# Side-chain replacements in a nanobody against an InsJ-like helix-turn-helix protein

The target is the insertion element IS150 protein InsJ-like helix-turn-helix domain-containing protein from Cyanophyceae.

Target sequence: MSGILKIEISESEEQLRKLLKQVHEPLAKERIQVLFWIKTKQAETVNHLATLIGRHRTTGSRWLSQYRSKGLNSLLEIGKSSGRTKAIA

Starting nanobody (VHH) binder, numbered sequentially along the chain: QVQLQESGGGLVQAGGSLRLSCAASGYTGTINYMGWYRQAPGKEREFVAAINSGGSTSYADSVKGRFTISRDNAKNTVYLQMNSLKPEDTAVYYCAALDRENLGEFYWGQGTQVTVSS

This is the structural model for those sequences.
């Protein structure tokens, strides 16, 4: 069963739905949307996920690997120390 | 408002074929993803097949080799050709669409019944 998404999403469906309403940064929202689709079994394989997000299949895999190793907050990355819109620029 | 209209469902004997259609209308952005999900009585809705605007496809393992999704380049219409149908394929089939500008929401059709008799 190649490509089956076997990652365990520790957040509940309700928690993810709440985050989708609160998060407005497009990339962060997309990453959380991916977790929601997996939690609710709307995305079942790596290839299906790539079809949904319209990106190369490795993109979703990297986000899931990051989620697995560093948790949900790493996908949000809003306001991380390197600053997306600030002091570095 | 995006609206999806399914057609092509019906009653068929095992081993038979059906072709489902789903036409999208009312969209203002790009429909990046169209797909088919199905729900049998007492079960959760499950993924069947999808195609995106770039032409990439995906299928559930249970339907690979038997079902083919395609799209009409001119009409934002997708088709699901279902061959070698089995009683286990009996379900209401729903068309779904995703507009990337409105992430977080699938648009859903009302569903079309497919019944496969043994």
């Amino acid at each position: 069963m190649s490509g089956i998404l076997k990652i365990e999403i520790s957040e509940s469906e309700e928690q993810l739905r709440k985050l989708l309403k609160q998060v407005h940064e497009p990339l962060a929202k997309e990453r959380i949307q991916v977790l929601f689709w997996i939690k609710t079994k709307q995305a079942e394989t790596v290839n299906h996920l790539a079809t949904l997000i319209g990106r190369h299949r490795t993109t979703g895999s990297r986000w899931l690997s990051q989620y697995r190793s560093k948790g949900l907050n790493s996908l949000l990355e809003i306001g991380k120390s390197s600053g997306r819109t600030k002091a570095i620029a | 408002q995006v609206q999806l209209q399914e057609s092509g469902g019906g009653l068929v004997q095992a081993g038979g074929s059906l072709r489902l259609s789903c036409a999208a209308s009312g969209y203002t952005g790009t429909i990046n993803y169209m797909g088919w999900y199905r729900q049998a009585p007492g079960k959760e809705r499950e993924f069947v097949a999808a195609i995106n605007s770039g032409g990439s496809t995906s299928y559930a393992d249970s339907v690979k080799g038997r079902f083919t999704i395609s799209r009409d380049n001119a009409k934002n219409t997708v088709y699901l050709q279902m061959n070698s149908l089995k009683p286990e394929d009996t379900a209401v089939y729903y068309c779904a669409a995703l507009d990337r500008e409105n992430l977080g929401e699938f648009y859903w059709g009302q569903g079309t019944q497919v019944t496969v008799s043994s």

All structures and effects described here are computed predictions and may differ from real binding.

## Ser53Leu and Leu98Tyr

Predicted affinity after Ser53Leu and Leu98Tyr stands about level with that of the starting design, which remains the running best. Binder position 53, in CDR2, makes no steady contact as either serine or leucine. In CDR3, Tyr98 rests against target Trp37 just as Leu98 does, so the larger, hydroxyl-bearing ring finds no additional partner.

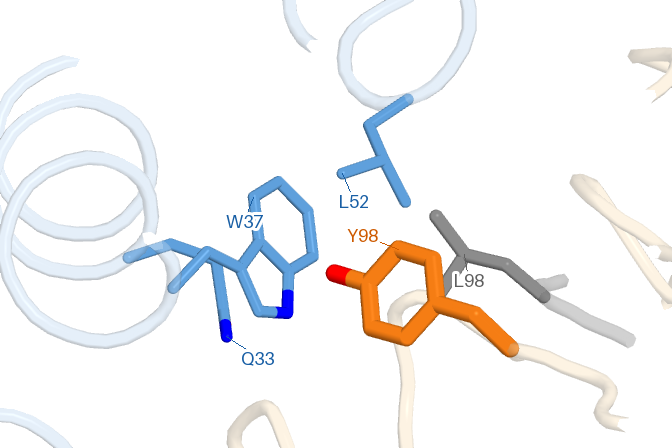
Leu98Tyr with target Gln33, Trp37 and Leu52, showing the old side chain in gray, the new one in orange and target residues in blue. The close-ups each come from a single predicted structure, whose polar contacts are dashed; the discussion ignores those that don't recur across predictions.

## Ala50Pro and Gly104Glu

The modelled interaction made by the Ala50Pro and Gly104Glu mutant loses strength against the running best, and neither replacement is kept. Beforehand, binder Ala50 grazes target Thr51, and the Gly104 backbone hydrogen-bonds to target Gln33. The mutant cannot be placed reliably on the target, so its contacts offer no explanation. Proline might distort the start of CDR2, or glutamate might fit poorly in CDR3.

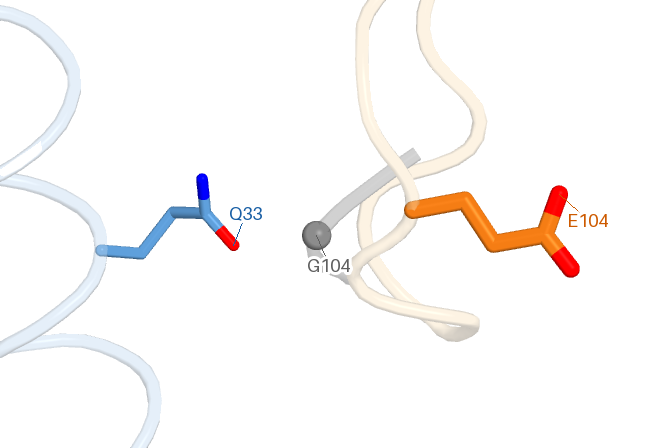
Gly104Glu with target Gln33.

## Asn102Ser and Glu105Asp

After Asn102Ser and Glu105Asp, the binder is predicted to hold the target more tightly than the running best does, and both replacements are carried forward. Neither original CDR3 residue has a steady contact, whereas Ser102 brushes target Gln33 and Asp105 forms a salt bridge with target Arg17. The shorter acid may position its charge better, although the two replacements are not separated.

Elsewhere, binder Phe47 gains a backbone hydrogen bond to target Glu44. Binder Arg100 gives up its salt bridge with target Glu30 and its hydrogen bond to the backbone of target Ile53.

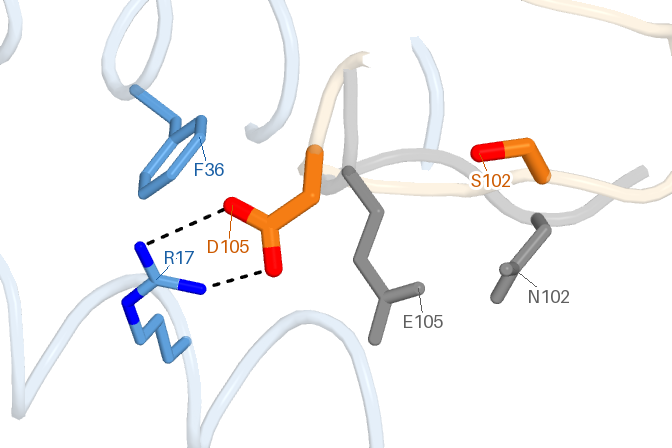
Glu105Asp and Asn102Ser with target Arg17 and Phe36, the old binder superimposed on the new pose.

## Leu98Phe and Gly104Pro

Computed affinity after Leu98Phe and Gly104Pro stands above that of the running best, and both are retained. Binder Phe98 keeps the leucine's contact with target Trp37 and also reaches target Gln33. Binder Gly104 only skims target Gln33, Phe36 and Trp37, but Pro104 sits against target Arg17, Leu20 and Phe36 and makes a backbone hydrogen bond to Gln33. Proline plausibly supplies nonpolar surface while stiffening the loop. Binder Leu103 also settles against target Gln33, and binder Tyr37 loses its packing with target Gln42.

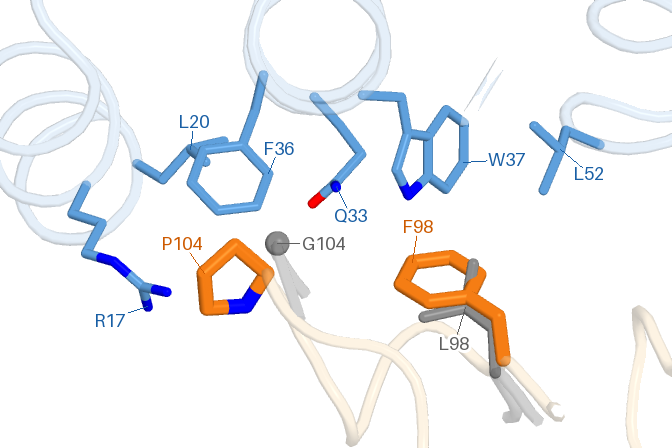
Gly104Pro and Leu98Phe with target Arg17, Leu20, Gln33, Phe36, Trp37 and Leu52.

## Ile31Phe

The predicted interaction made by the Ile31Phe mutant gains a great deal of strength, and this design becomes the running best. Neither side chain at this CDR1 position contacts the target steadily, so direct contacts do not explain the gain. The effect may be indirect, through the seating of neighboring loops: binder Phe98 now reaches target Leu52 and binder Tyr37 regains its packing with target Gln42, while binder Leu103 eases away from target Gln33.

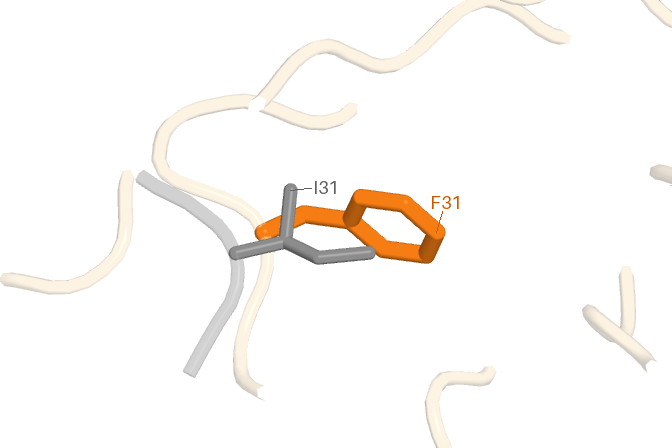
Ile31Phe, with no target residue near enough to be drawn.

## Phe98Leu and Pro104Gly

After Phe98Leu and Pro104Gly, the binder is expected to hold the target far more loosely than the running best does, and the reversions are discarded. Binder Leu98 still meets target Trp37 but no longer Leu52. Binder Gly104 makes a backbone hydrogen bond to target Trp37 in place of Gln33 and lacks the proline's contacts with target Leu20 and Phe36. Reduced nonpolar contact at either site could account for the drop.

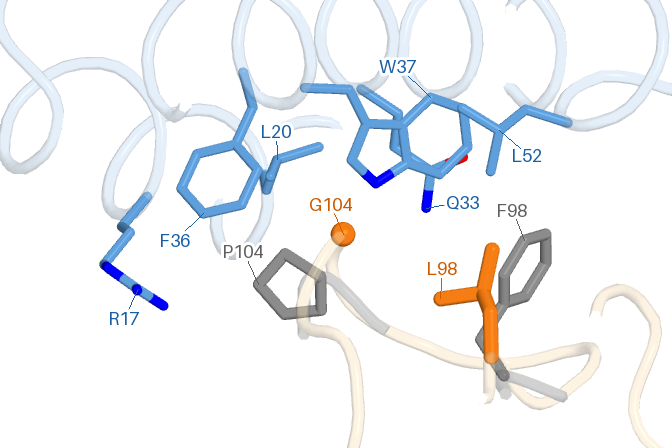
Pro104Gly and Phe98Leu with target Arg17, Leu20, Gln33, Phe36, Trp37 and Leu52.

## Thr57Leu and Pro104Ser

Predicted affinity after Thr57Leu and Pro104Ser stands far below that of the running best, which is unchanged. Binder position 57 only grazes target Thr51 with either side chain. Binder Ser104 preserves the backbone hydrogen bond to target Gln33 but leaves target Leu20 and Phe36, a patch that a small polar residue probably covers poorly. The hydrogen bond from binder Ser58 to target Thr51 also disappears, as does the contact of binder Phe98 with target Leu52.

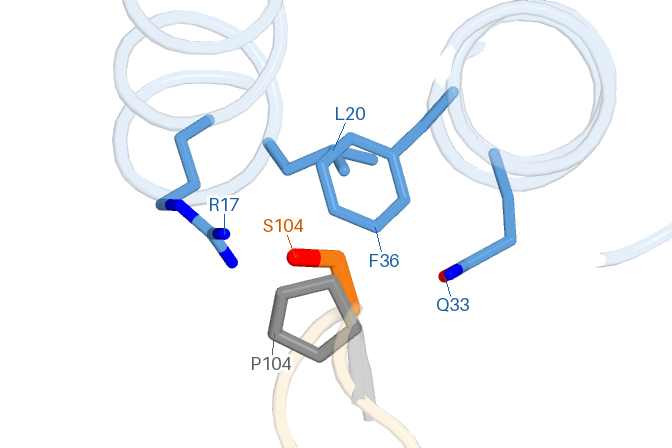
Pro104Ser with target Arg17, Leu20, Gln33 and Phe36.

## Tyr33Gln and Ser58Ala

The computed interaction made by the Tyr33Gln and Ser58Ala mutant loses strength against the running best, and the pair is dropped. Binder Tyr33, in CDR1, hydrogen-bonds to target His48 and lies across His48, Thr51 and Leu52. Glutamine hydrogen-bonds to both His48 and Thr51 but packs only with Leu52, so the extra polar bonds may not make up for the ring. Binder Ala58 trades the serine's hydrogen bond to target Thr51 for contact with His48.

In the binder framework, Tyr37 loses its hold on target His48 and Phe47 its backbone bond to target Glu44, which may add to the cost.

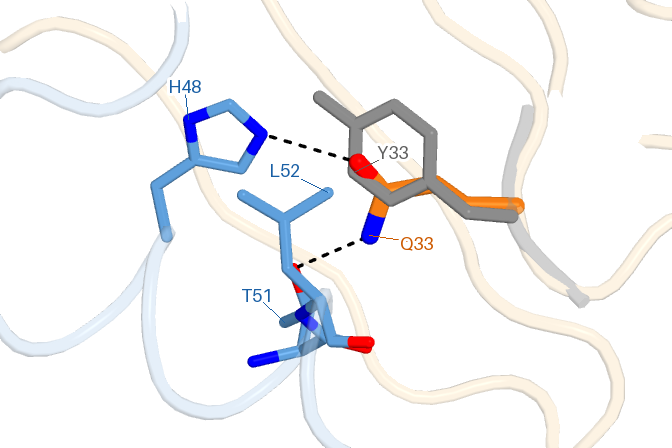
Tyr33Gln with target His48, Thr51 and Leu52.

## Thr28Ser and Asp99Asn

After Thr28Ser and Asp99Asn, the modelled binder holds the target about as tightly as the running best does, and neither is adopted. Binder positions 28, in CDR1, and 99, in CDR3, have no steady target contact before or after, which is consistent with their tolerance of these modest replacements.

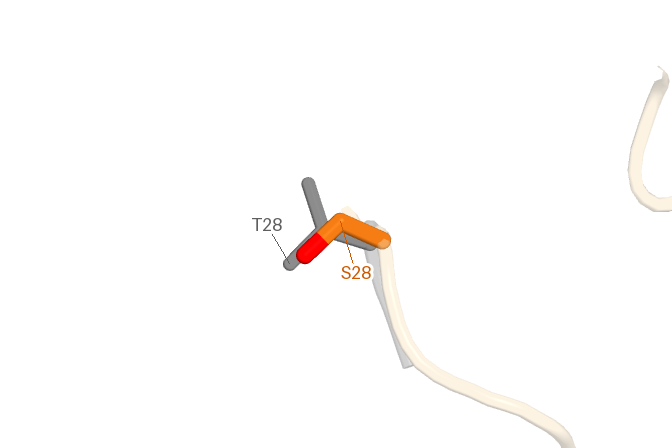
Thr28Ser, with no target residue near enough to be drawn.

## Tyr33Phe and Phe98Met

Expected affinity after Tyr33Phe and Phe98Met stands far below that of the running best, so both are set aside. Binder Phe33 stays against target Thr51 and Leu52 but, lacking the hydroxyl, loses the hydrogen bond to target His48, along with the packing there. Flexible Met98 retains target Trp37 but not Leu52. Either loss may matter, and new contacts of binder Ser58 with target Asn47 and binder Leu103 with target Gln33 evidently do not compensate.

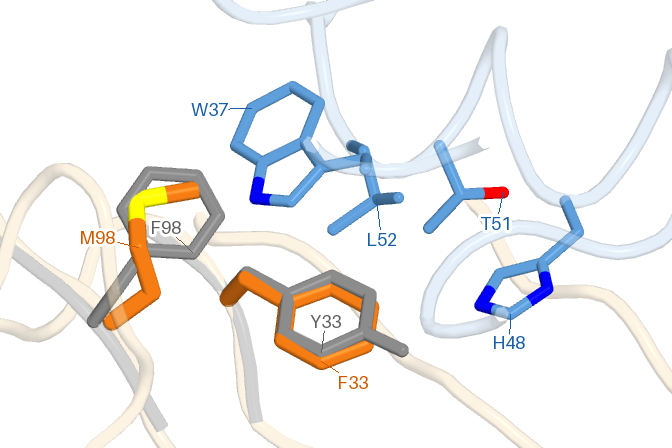
Tyr33Phe and Phe98Met with target Trp37, His48, Thr51 and Leu52.

## Pro104Gly

The predicted interaction made by the Pro104Gly mutant is much weaker than that of the running best, and proline stays. The glycine backbone hydrogen-bonds to both target Gln33 and Trp37, yet contact with target Leu20 and Phe36 is gone, and binder Phe98 parts from target Leu52. This single replacement isolates position 104 and suggests that the proline's packing and rigidity outweigh an additional hydrogen bond.

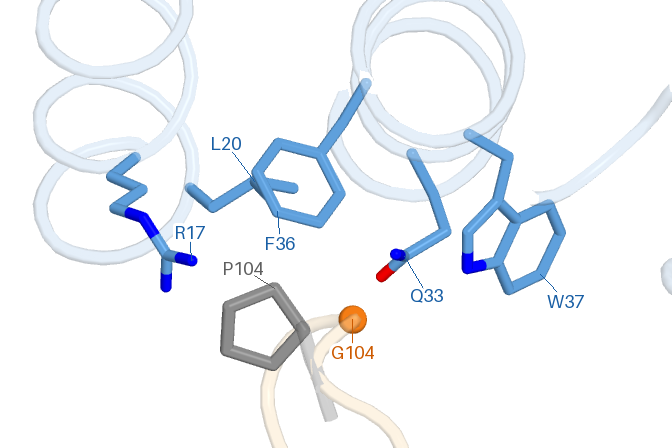
Pro104Gly with target Arg17, Leu20, Gln33, Phe36 and Trp37.

## Ile51Leu and Leu103Ile

After Ile51Leu and Leu103Ile, the binder is predicted to hold the target more loosely than the running best does, and neither is kept. Binder position 51 brushes target Thr51 in both forms. Binder Leu103 lightly touches target Gln33 and Trp37, whereas Ile103 lies firmly against Gln33. Binder Pro104 gains a backbone hydrogen bond to target Trp37, and binder Tyr37 loses packing with target Gln42. These mixed changes give no clear cause.

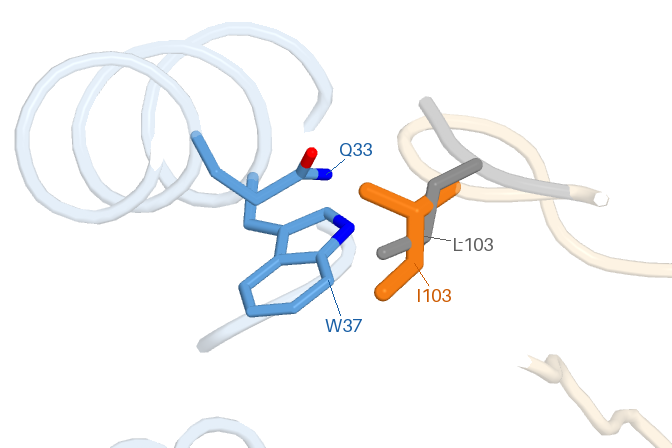
Leu103Ile with target Gln33 and Trp37.

## Tyr33Leu and Asp105Asn

Computed affinity after Tyr33Leu and Asp105Asn stands far below that of the running best, which is retained. No dependable bound arrangement emerges, so any explanation rests on the former contacts. Leucine cannot reproduce the hydrogen bond from binder Tyr33 to target His48, and neutral asparagine cannot form the salt bridge from binder Asp105 to target Arg17. Two separate anchors may thus be weakened at once.

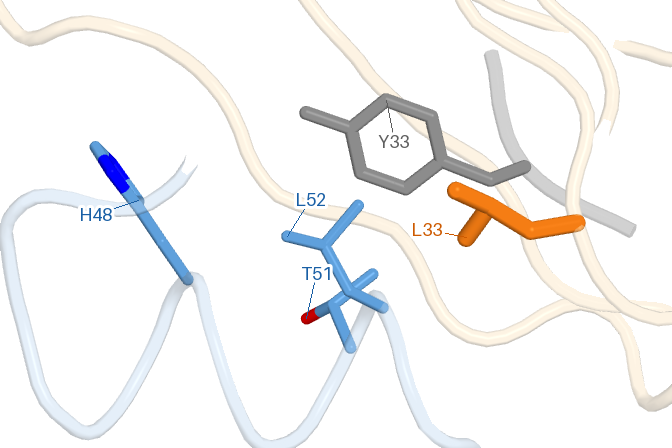
Tyr33Leu with target His48, Thr51 and Leu52.

## Phe98His

The modelled interaction made by the Phe98His mutant loses much strength against the running best, and phenylalanine stays. Binder His98 contacts target Trp37 but not Leu52, and binder Tyr37 no longer rests against target Gln42 or His48. Aromatic character alone appears insufficient, as the smaller, more polar imidazole probably suits this hydrophobic site less well than a phenyl ring.

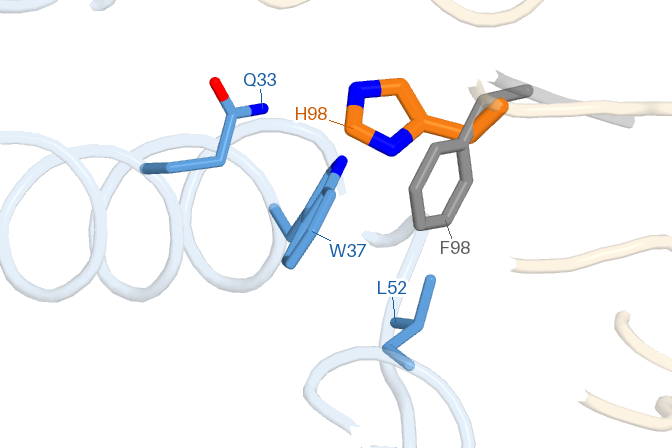
Phe98His with target Gln33, Trp37 and Leu52.

## Leu103Gln and Asp105Ser

After Leu103Gln and Asp105Ser, the binder's predicted hold on the target is far looser than that of the running best, and both are discarded. Binder Gln103 replaces a glancing contact with a hydrogen bond to target Gln33. Binder Ser105 still reaches target Arg17, but through a hydrogen bond instead of a salt bridge, and binder Phe98 exchanges target Leu52 for Gln33. The missing charge pair is a plausible cause, though it is not tested alone.

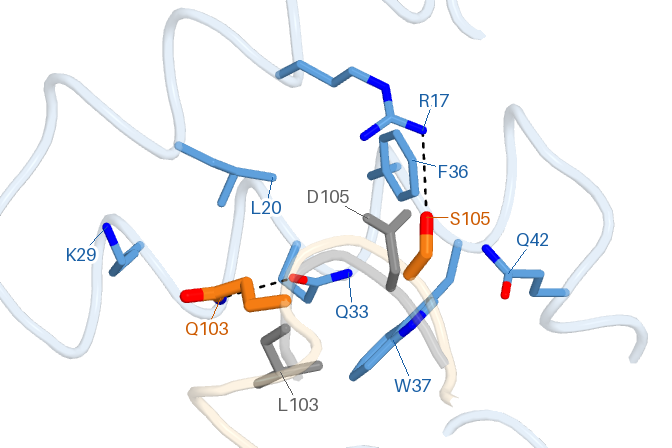
Leu103Gln and Asp105Ser with target Arg17, Leu20, Lys29, Gln33, Phe36, Trp37 and Gln42.

## Ser56Val and Leu103Tyr

Predicted affinity after Ser56Val and Leu103Tyr stands far below that of the running best, and neither is carried forward. Binder position 56 only skims target Thr51 before and after. Binder Tyr103 lies against target Lys29 and Gln33, a firmer contact than the leucine makes, but binder Phe98 loses target Leu52. The bulky ring may shift CDR3 out of a more favorable position.

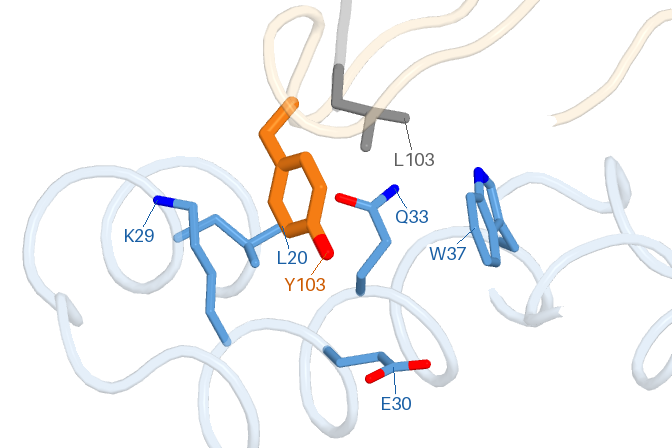
Leu103Tyr with target Leu20, Lys29, Glu30, Gln33 and Trp37.

## Asn102Ser, Glu105Asp, Leu98Phe, Gly104Pro and Ile31Phe together

The best design overall carries these five replacements. It has a confidently modelled interface and is predicted to bind far more strongly than the starting nanobody.

Final sequence: QVQLQESGGGLVQAGGSLRLSCAASGYTGTFNYMGWYRQAPGKEREFVAAINSGGSTSYADSVKGRFTISRDNAKNTVYLQMNSLKPEDTAVYYCAAFDRESLPDFYWGQGTQVTVSS

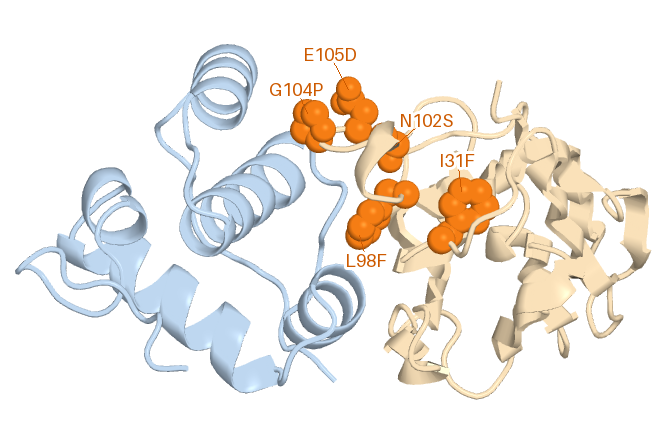
The whole final complex, with the target in pale blue, the binder in pale orange and side chains that differ from the start as orange spheres.

The predictions favor a CDR3 that covers the target's nonpolar helical surface, with binder Pro104 against target Leu20 and Phe36, and binder Phe98 and Phe106 against target Trp37 and Leu52. Loss of the contact between Phe98 and Leu52 repeatedly accompanies large drops in predicted affinity. Binder Phe31 is also strongly favored, despite having no steady target contact.

On the less direct evidence of paired replacements, the predictions favor aspartate at binder position 105, opposite target Arg17, and tyrosine at binder position 33, where it both covers and hydrogen-bonds to target His48. Binder Asn52 and Ser58 add hydrogen bonds to target Thr51. The unvaried binder framework completes the interface, with Tyr37 at target Gln42 and His48, Phe47 at target Glu44 and His48, Asp61 at target Met1, and the binder's own Glu44 paired with target Lys41.

The predictions most clearly disfavor glycine at binder position 104 and histidine at 98. Paired replacements also caution against serine at 104, methionine at 98, removing the tyrosine at 33, neutralizing 105 or replacing the leucine at 103. Across these mutants, added hydrogen bonds appear to be a poor substitute for well-seated nonpolar rings.